The target is a PadR family transcriptional regulator from Lactobacillus. The site of interest is a mostly helical surface that mixes charged and polar side chains with nonpolar ones, and the binder is a 118-residue nanobody.

Target sequence: MAIQIQTRLLEGTVLAFINQEDLYGYALTQQVQAVFNISESTIYPVLRRLKKEKYLVTYDEPFQGRNRRYYKITKAGKVELQIINAEWNEFKTKVDQVYRKKVNY

Starting nanobody: ELQLVESGGGLVQAGGSLTVSCAASGFTISSYTMGWSRQAPGKERELVAYILTSGTLVYEDTVKGRFTISRDNAKNTLYLQMNSLKPEDTAMYYCARRYTPGTSTDYWGQGTQVTVSG

Modelled complex:
Amino acid sequence: MAIQIQTRLLEGTVLAFINQEDLYGYALTQQVQAVFNISESTIYPVLRRLKKEKYLVTYDEPFQGRNRRYYKITKAGKVELQIINAEWNEFKTKVDQVYRKKVNY
Amino acid sequence: ELQLVESGGGLVQAGGSLTVSCAASGFTISSYTMGWSRQAPGKERELVAYILTSGTLVYEDTVKGRFTISRDNAKNTLYLQMNSLKPEDTAMYYCARRYTPGTSTDYWGQGTQVTVSG
């Protein structure tokens, strides 16, 4: 059974991709799925939550007769991404410390 | 009963310093990510500074180098030392407890007003 990404880390993943550039939903989903084996049904609720919490905003841009909805990271979203990154590094350090003590013998 | 009570706000001249504090009761602050947010009149609340349970510090870019967050676990109290204050730092400052992992439910205090003139 492979390790699955936790919801908090998926929130950080979505914020990190959008922090690099504004993305519309399908493009974001493709980028996330290139790294993690997760469904659209898992990704879109994260987008809705991050928008509700005002870590993301949206705008529409015309494309080939339709509107594309882009996600843009807010100032609050950039701080939240920093917090998630710090939480991940601390978690990783704790796990690594246990493994070094128990596995290397 | 969960409570967060901010204090120490006031009027200060631009370039001055001020420390605000947040007395917590009903929980142990070292067990949670704690932090400060602020809200200026007519503006949205913005994150300012956070301290993780490990002691790792996270600052919003415009306050980095000027503000210092800290905690005193014996007094169950969170602090924000603000130096080199600017008029744009004028806001109501709120203490917050972040519940991790995976919840959006934060606990907030009633706030303390910081006004920077100059």

Residues are numbered sequentially along each chain, without an antibody numbering scheme. Every structure and outcome here is computed, and none has been confirmed by experiment.

## Variant 1: V58L

Does V58L, in CDR2, disrupt the binder's association with the target?

Prediction: Yes, association is weaker than for the start.

Leucine adds a carbon to a nonpolar side chain. Neither design can be placed reliably on the target, so contacts cannot explain the drop. The start remains the running best.

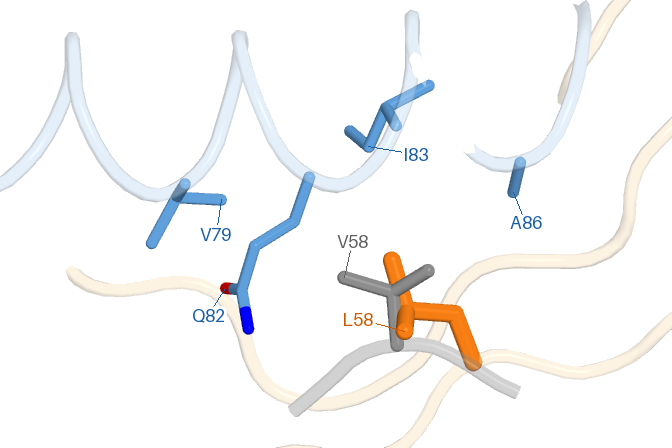
V58L beside target V79, Q82, I83 and A86, with the old side chain in gray, the new one in orange and target residues in blue. These views use one predicted model apiece and draw its polar contacts as dashes; some don't hold up in repeat predictions, and the text doesn't count them.

## Variant 2: S104Q

Would S104Q, in CDR3, make the binder better?

Prediction: Probably not; it looks unchanged.

Glutamine offers a longer polar side chain, but the binder's position stays uncertain. The edit is not kept.

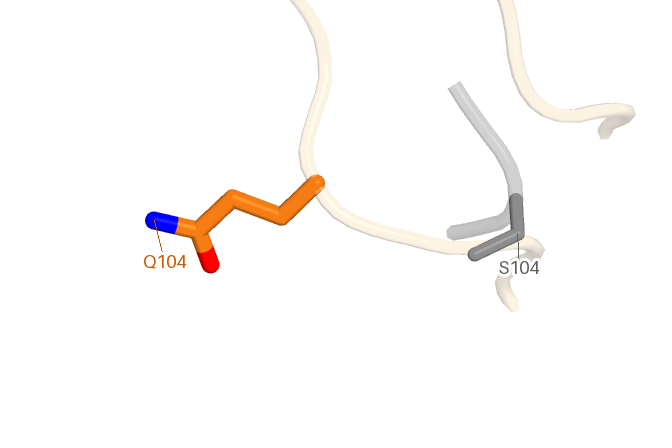
S104Q, with the old binder overlaid on the new pose and no target residue near enough to draw.

## Variant 3: S54G

What's S54G, in CDR2, likely to do to binding?

Prediction: Likely enhance it, by a large margin.

The binder now takes a well-defined position, with the backbone of G54 hydrogen bonding to target E90. Glycine allows backbone angles that serine disfavors, which may let the loop turn toward that carboxylate. This becomes the running best.

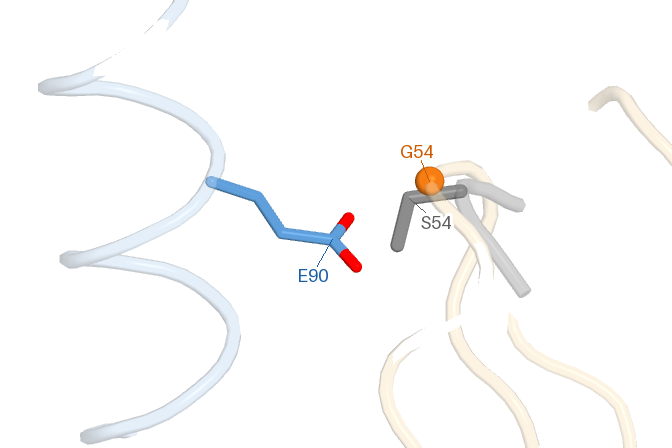
S54G beside target E90.

## Variant 4: Y99D+G102Y+T103S

How's binding affected by Y99D+G102Y+T103S, all in CDR3?

Prediction: Positively.

Where G102 had no lasting contact, Y102 lies against target E11, R49 and E53 and hydrogen bonds to E11. Tyrosine suits such a patch, offering a ring for long side chains to rest on and a hydroxyl for a charged tip. T103 only grazed target R49, whereas S103 hydrogen bonds to target Y55 through both backbone and side chain. Position 99 has no consistent contact either way.

Hydrogen bonds also appear from binder Y59, P101 and S104 to target Q82, R8 and E53, respectively. No single edit can take the credit, and all three join the running best.

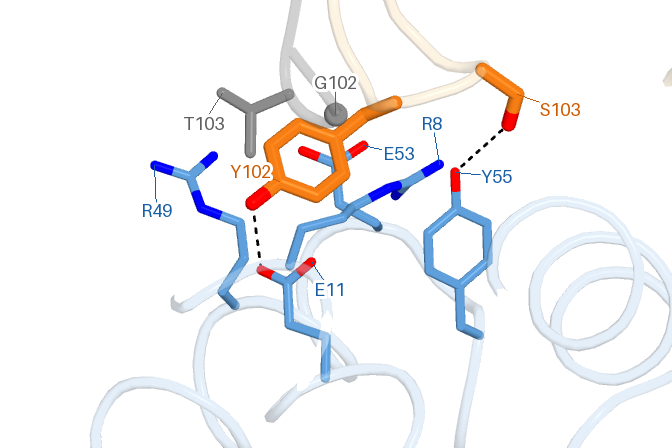
G102Y and T103S among target R8, E11, R49, E53 and Y55, with the old binder overlaid on the new pose.

## Variant 5: L52M+R98Y+S103L

What consequence does L52M+R98Y+S103L have for binding?

Prediction: Binding becomes much weaker.

In the running best, L52 in CDR2 rests against target A86, E87 and E90. In CDR3, R98 forms a salt bridge with target E80, and S103 bonds to target Y55. The variant reshapes the first side chain, removes the charge and the serine hydroxyl, and no longer docks reliably. Any of these edits could be responsible, and none is kept.

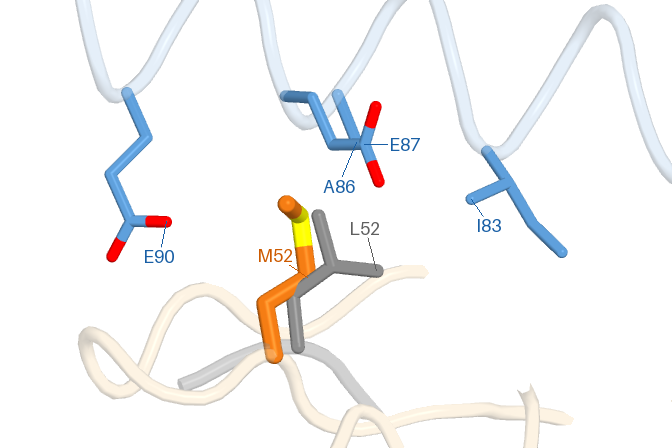
L52M beside target I83, A86, E87 and E90.

## Variant 6: L52W+Y59F+S104D

Does L52W+Y59F+S104D disrupt association with the target?

Prediction: Yes, severely.

No dependable pose remains. Tryptophan may be too bulky for leucine's place against the helix, and aspartate puts a negative charge where S104 hydrogen bonded to acidic target E53. Y59, in CDR2, bonded to target Q82 through its backbone, which needs no hydroxyl. The running best stands.

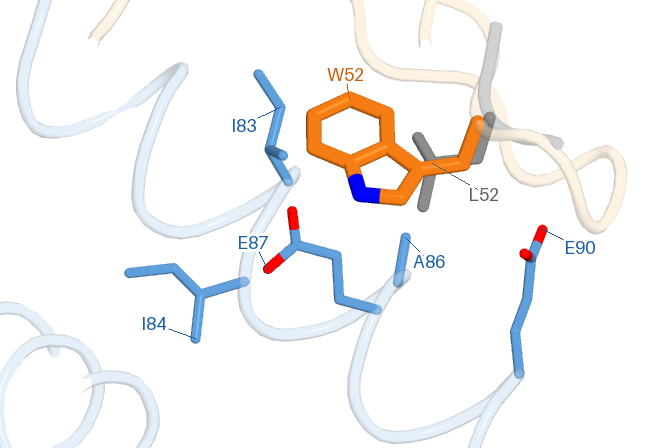
L52W near target I83, I84, A86, E87 and E90, with the variant overlaid on the earlier pose.

## Variant 7: L52Y+V58T+S103F

Would L52Y+V58T+S103F make the binder better?

Prediction: Probably not; it looks far worse.

The binder's placement becomes uncertain. Threonine adds polarity where V58 sat against target Q82 and I83, while large rings replace L52 and the hydrogen-bonding S103. Crowding and poorer packing are both plausible, and the edits are dropped.

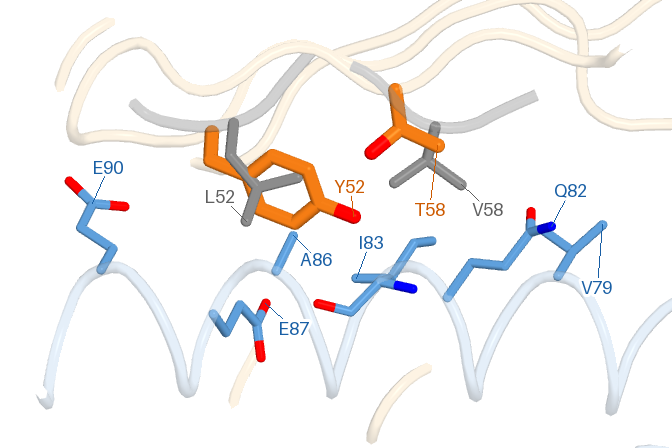
L52Y and V58T along target V79, Q82, I83, A86, E87 and E90.

## Variant 8: T53R+G55L+R98L

What's T53R+G55L+R98L likely to do to binding?

Prediction: Likely diminish it sharply.

In CDR2, T53 only brushed target E90, while G55 gave it a backbone hydrogen bond. Leucine at 55 may strain that turn, and leucine at 98 cannot pair with target E80. The variant has no trustworthy pose to check these ideas against, and it is set aside.

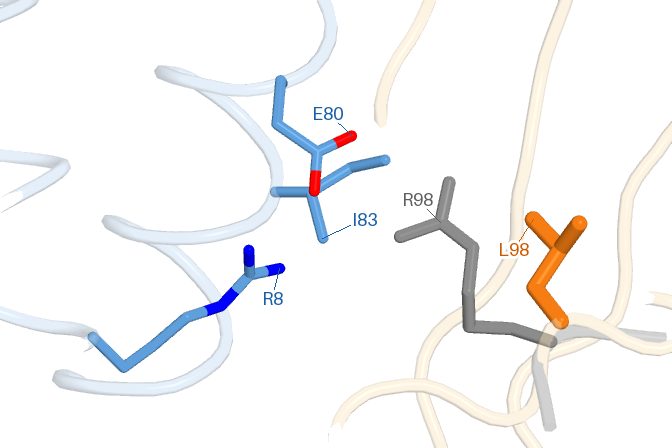
R98L near target R8, E80 and I83, with the variant overlaid on the earlier pose.

## Variant 9: T56Q+Y59F+S103I

How's binding affected by T56Q+Y59F+S103I?

Prediction: Negatively.

T56, in CDR2, touched target A86 and bonded to E90 through backbone and side chain. Q56 touches both and bonds to the A86 backbone, but loses the E90 hydrogen bonds. I103 keeps the backbone bond to target Y55 and trades the side-chain bond for packing, while F59 still bonds to target Q82.

Elsewhere, binder S104 gains a backbone bond to target E53, and binder E60 loses its salt bridge with target K75. The new contacts apparently do not repay the losses, so the running best stays.

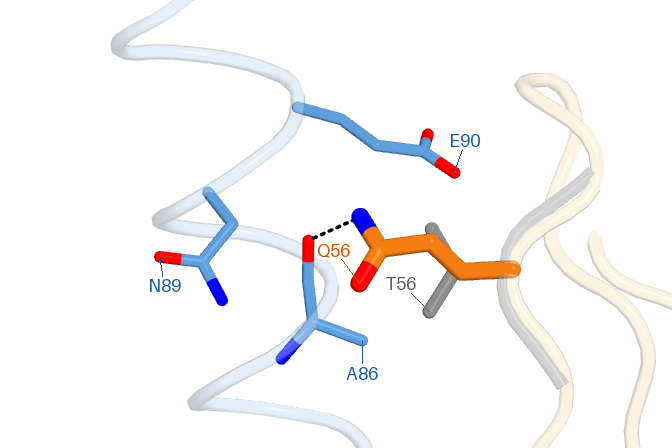
T56Q beside target A86, N89 and E90.

## Variant 10: R98H

What consequence does R98H have for binding?

Prediction: Binding becomes weaker.

Binder R98 sits close to the like charge of target R8, but also forms the salt bridge with E80. Histidine hydrogen bonds to E80 and touches target I83 instead. Bonds from binder Y59, P101 and Y102 to target Q82, R8 and E11 disappear too. The salt bridge seems worth the nearby repulsion, and arginine stays.

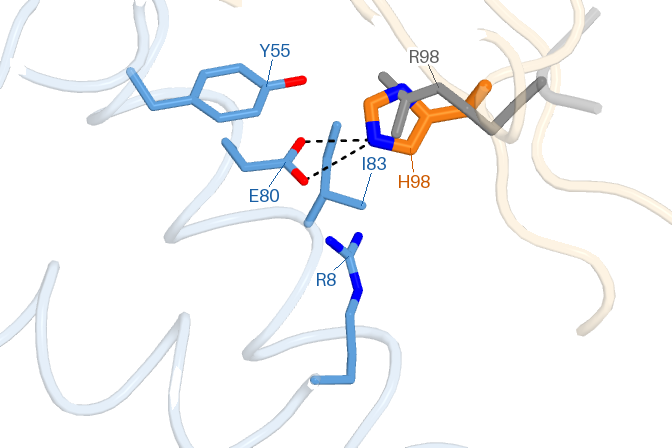
R98H among target R8, Y55, E80 and I83.

## Variant 11: L52D

Does L52D disrupt association with the target?

Prediction: Yes, association is badly disrupted.

This edit alone leaves the binder without a reliable pose. Aspartate removes the nonpolar surface that met target A86, E87 and E90, and its charge probably repels both glutamates. Leucine stays.

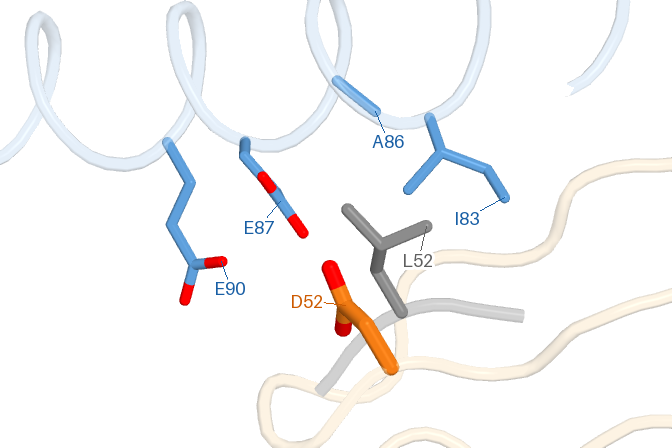
L52D beside target I83, A86, E87 and E90.

## Variant 12: Y59F

Would Y59F alone make the binder better?

Prediction: Probably not; it looks about the same.

The backbone bond to target Q82 fades at no clear cost. This suggests that the accompanying edits drove the losses in variants 6 and 9. The running best keeps tyrosine.

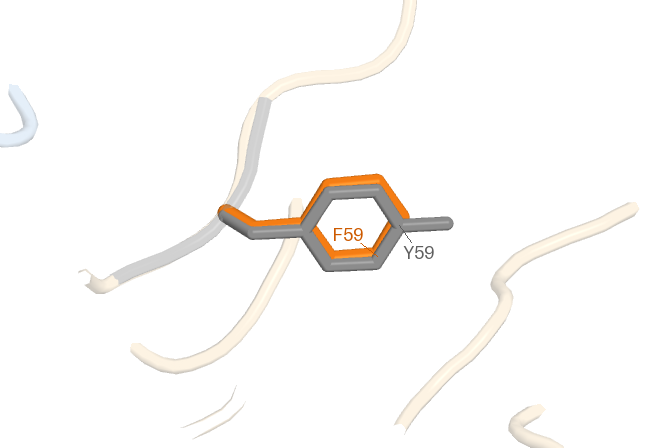
Y59F, with no target residue near enough to draw.

## Variant 13: V58K+Y59D+Y102S

What's V58K+Y59D+Y102S likely to do to binding?

Prediction: Likely diminish it greatly.

Charges enter the stretch of CDR2 that met target Q82 and I83, and CDR3 loses the ring that lay against target E11, R49 and E53. Either change could explain why the binder no longer settles into a clear position. None of the edits is kept.

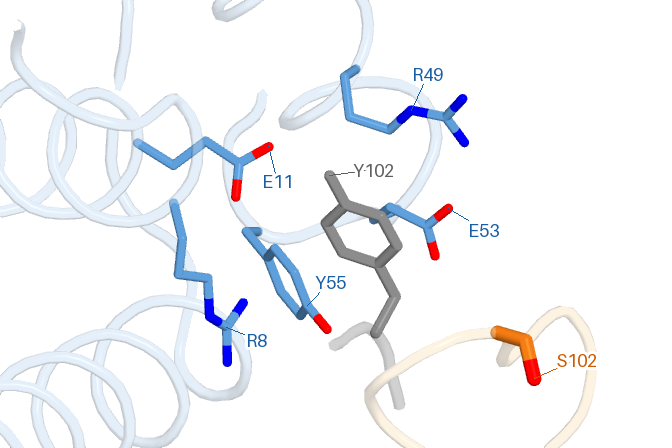
Y102S near target R8, E11, R49, E53 and Y55, with the variant overlaid on the earlier pose.

## Variant 14: T53K+G55H+T56A

How's binding affected by T53K+G55H+T56A?

Prediction: Negatively.

All three CDR2 positions let go of target E90. K53 and H55 find no lasting partner, A56 only grazes target A86, and the salt bridge from binder E60 to target K75 is lost. The missing E90 hydrogen bonds are a likely cause, and the running best is unchanged.

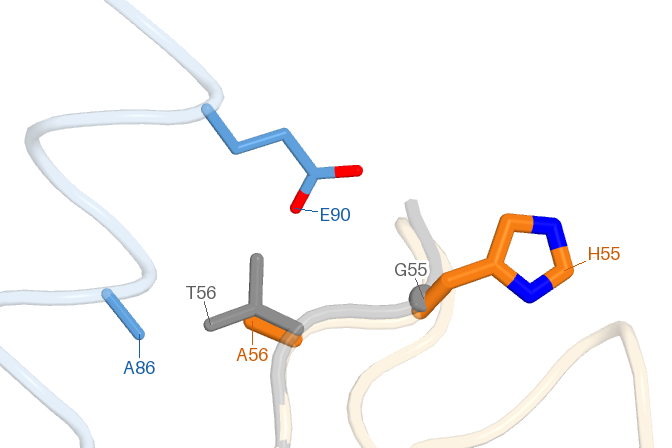
T56A and G55H beside target A86 and E90.

## Variant 15: T100G

What consequence does T100G, in CDR3, have for binding?

Prediction: Binding becomes stronger.

Neither residue at 100 holds a contact with the target, so the effect appears indirect. Binder L47, Y50 and Y102 gain packing against target A76, V79 and Y55, respectively, while binder P101 loses its packing against target R8. A more flexible loop may let the nanobody seat itself better. This becomes the running best.

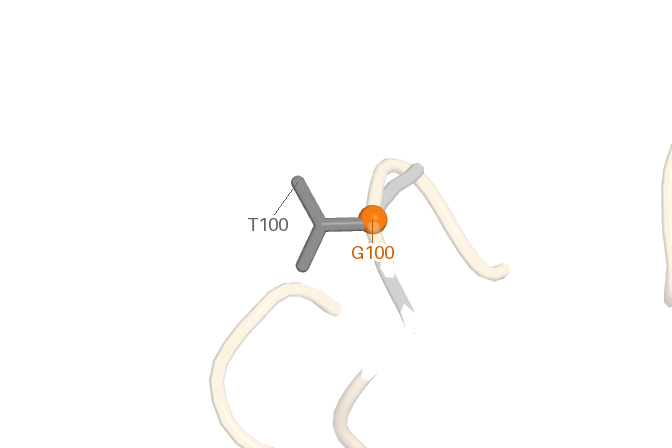
T100G, with no target residue near enough to draw.

## Variant 16: S104Y

Does S104Y disrupt association with the target?

Prediction: Yes, association is weakened.

Tyrosine leans on target E53 where serine hydrogen bonded to it. Binder P101 regains its packing against target R8, but binder L47 and Y50 lose theirs against A76 and V79. The larger ring may nudge the binder out of its improved seating, and serine stays.

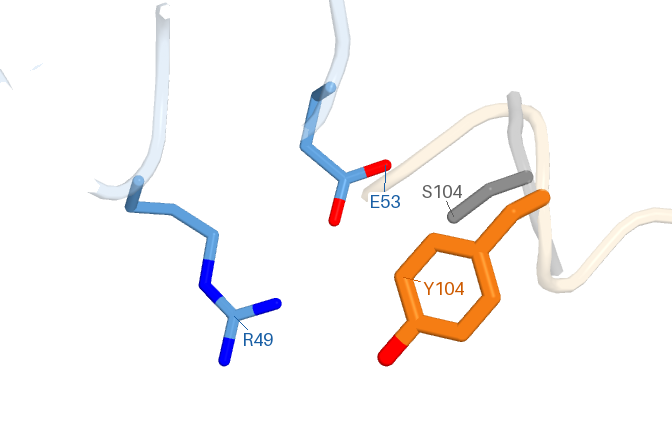
S104Y beside target R49 and E53.

## What this target wants

The overall best is variant 15, which carries S54G+Y99D+T100G+G102Y+T103S. It has a confidently modelled interface and is predicted to bind far better than the start.

Final sequence: ELQLVESGGGLVQAGGSLTVSCAASGFTISSYTMGWSRQAPGKERELVAYILTGGTLVYEDTVKGRFTISRDNAKNTLYLQMNSLKPEDTAMYYCARRDGPYSSTDYWGQGTQVTVSG

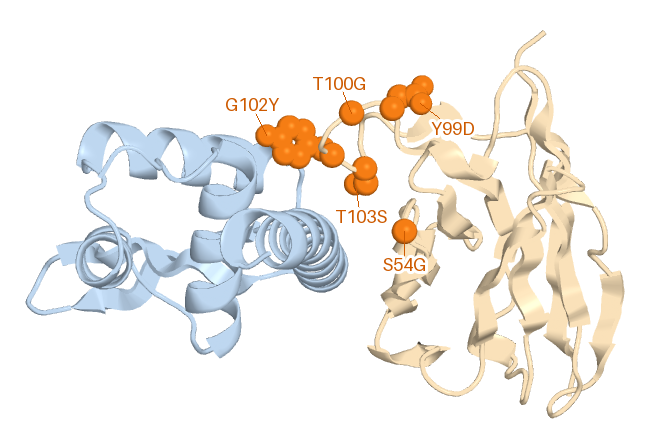
The final complex, with the target in pale blue, the binder in pale orange and side chains that differ from the start as orange spheres.

In CDR2, the predictions favor a turn of small residues around target E90, with backbone hydrogen bonds from G54, G55 and T56 and another from the threonine hydroxyl. Next to it, binder L47, Y50, L52 and V58 cover the target helix from A76 to E90. Moderately sized nonpolar side chains look best at 52 and 58, while the Y59 hydroxyl seems dispensable.

In CDR3, they favor arginine at 98 to pair with target E80 and glycine at 100, probably for flexibility. The best design also has tyrosine at 102 across target E11, R49, E53 and Y55, and serines at 103 and 104 bonding to Y55 and E53. Framework residues E44 and E46 add salt bridges to target K54 and K75, though no variant tests them.

The predictions argue against placing an acid at binder position 52, giving up the R98 salt bridge, or putting a bulky ring at 104. Larger side chains at 52, 55, 56 and 103 also look risky, although that evidence comes only from combined edits.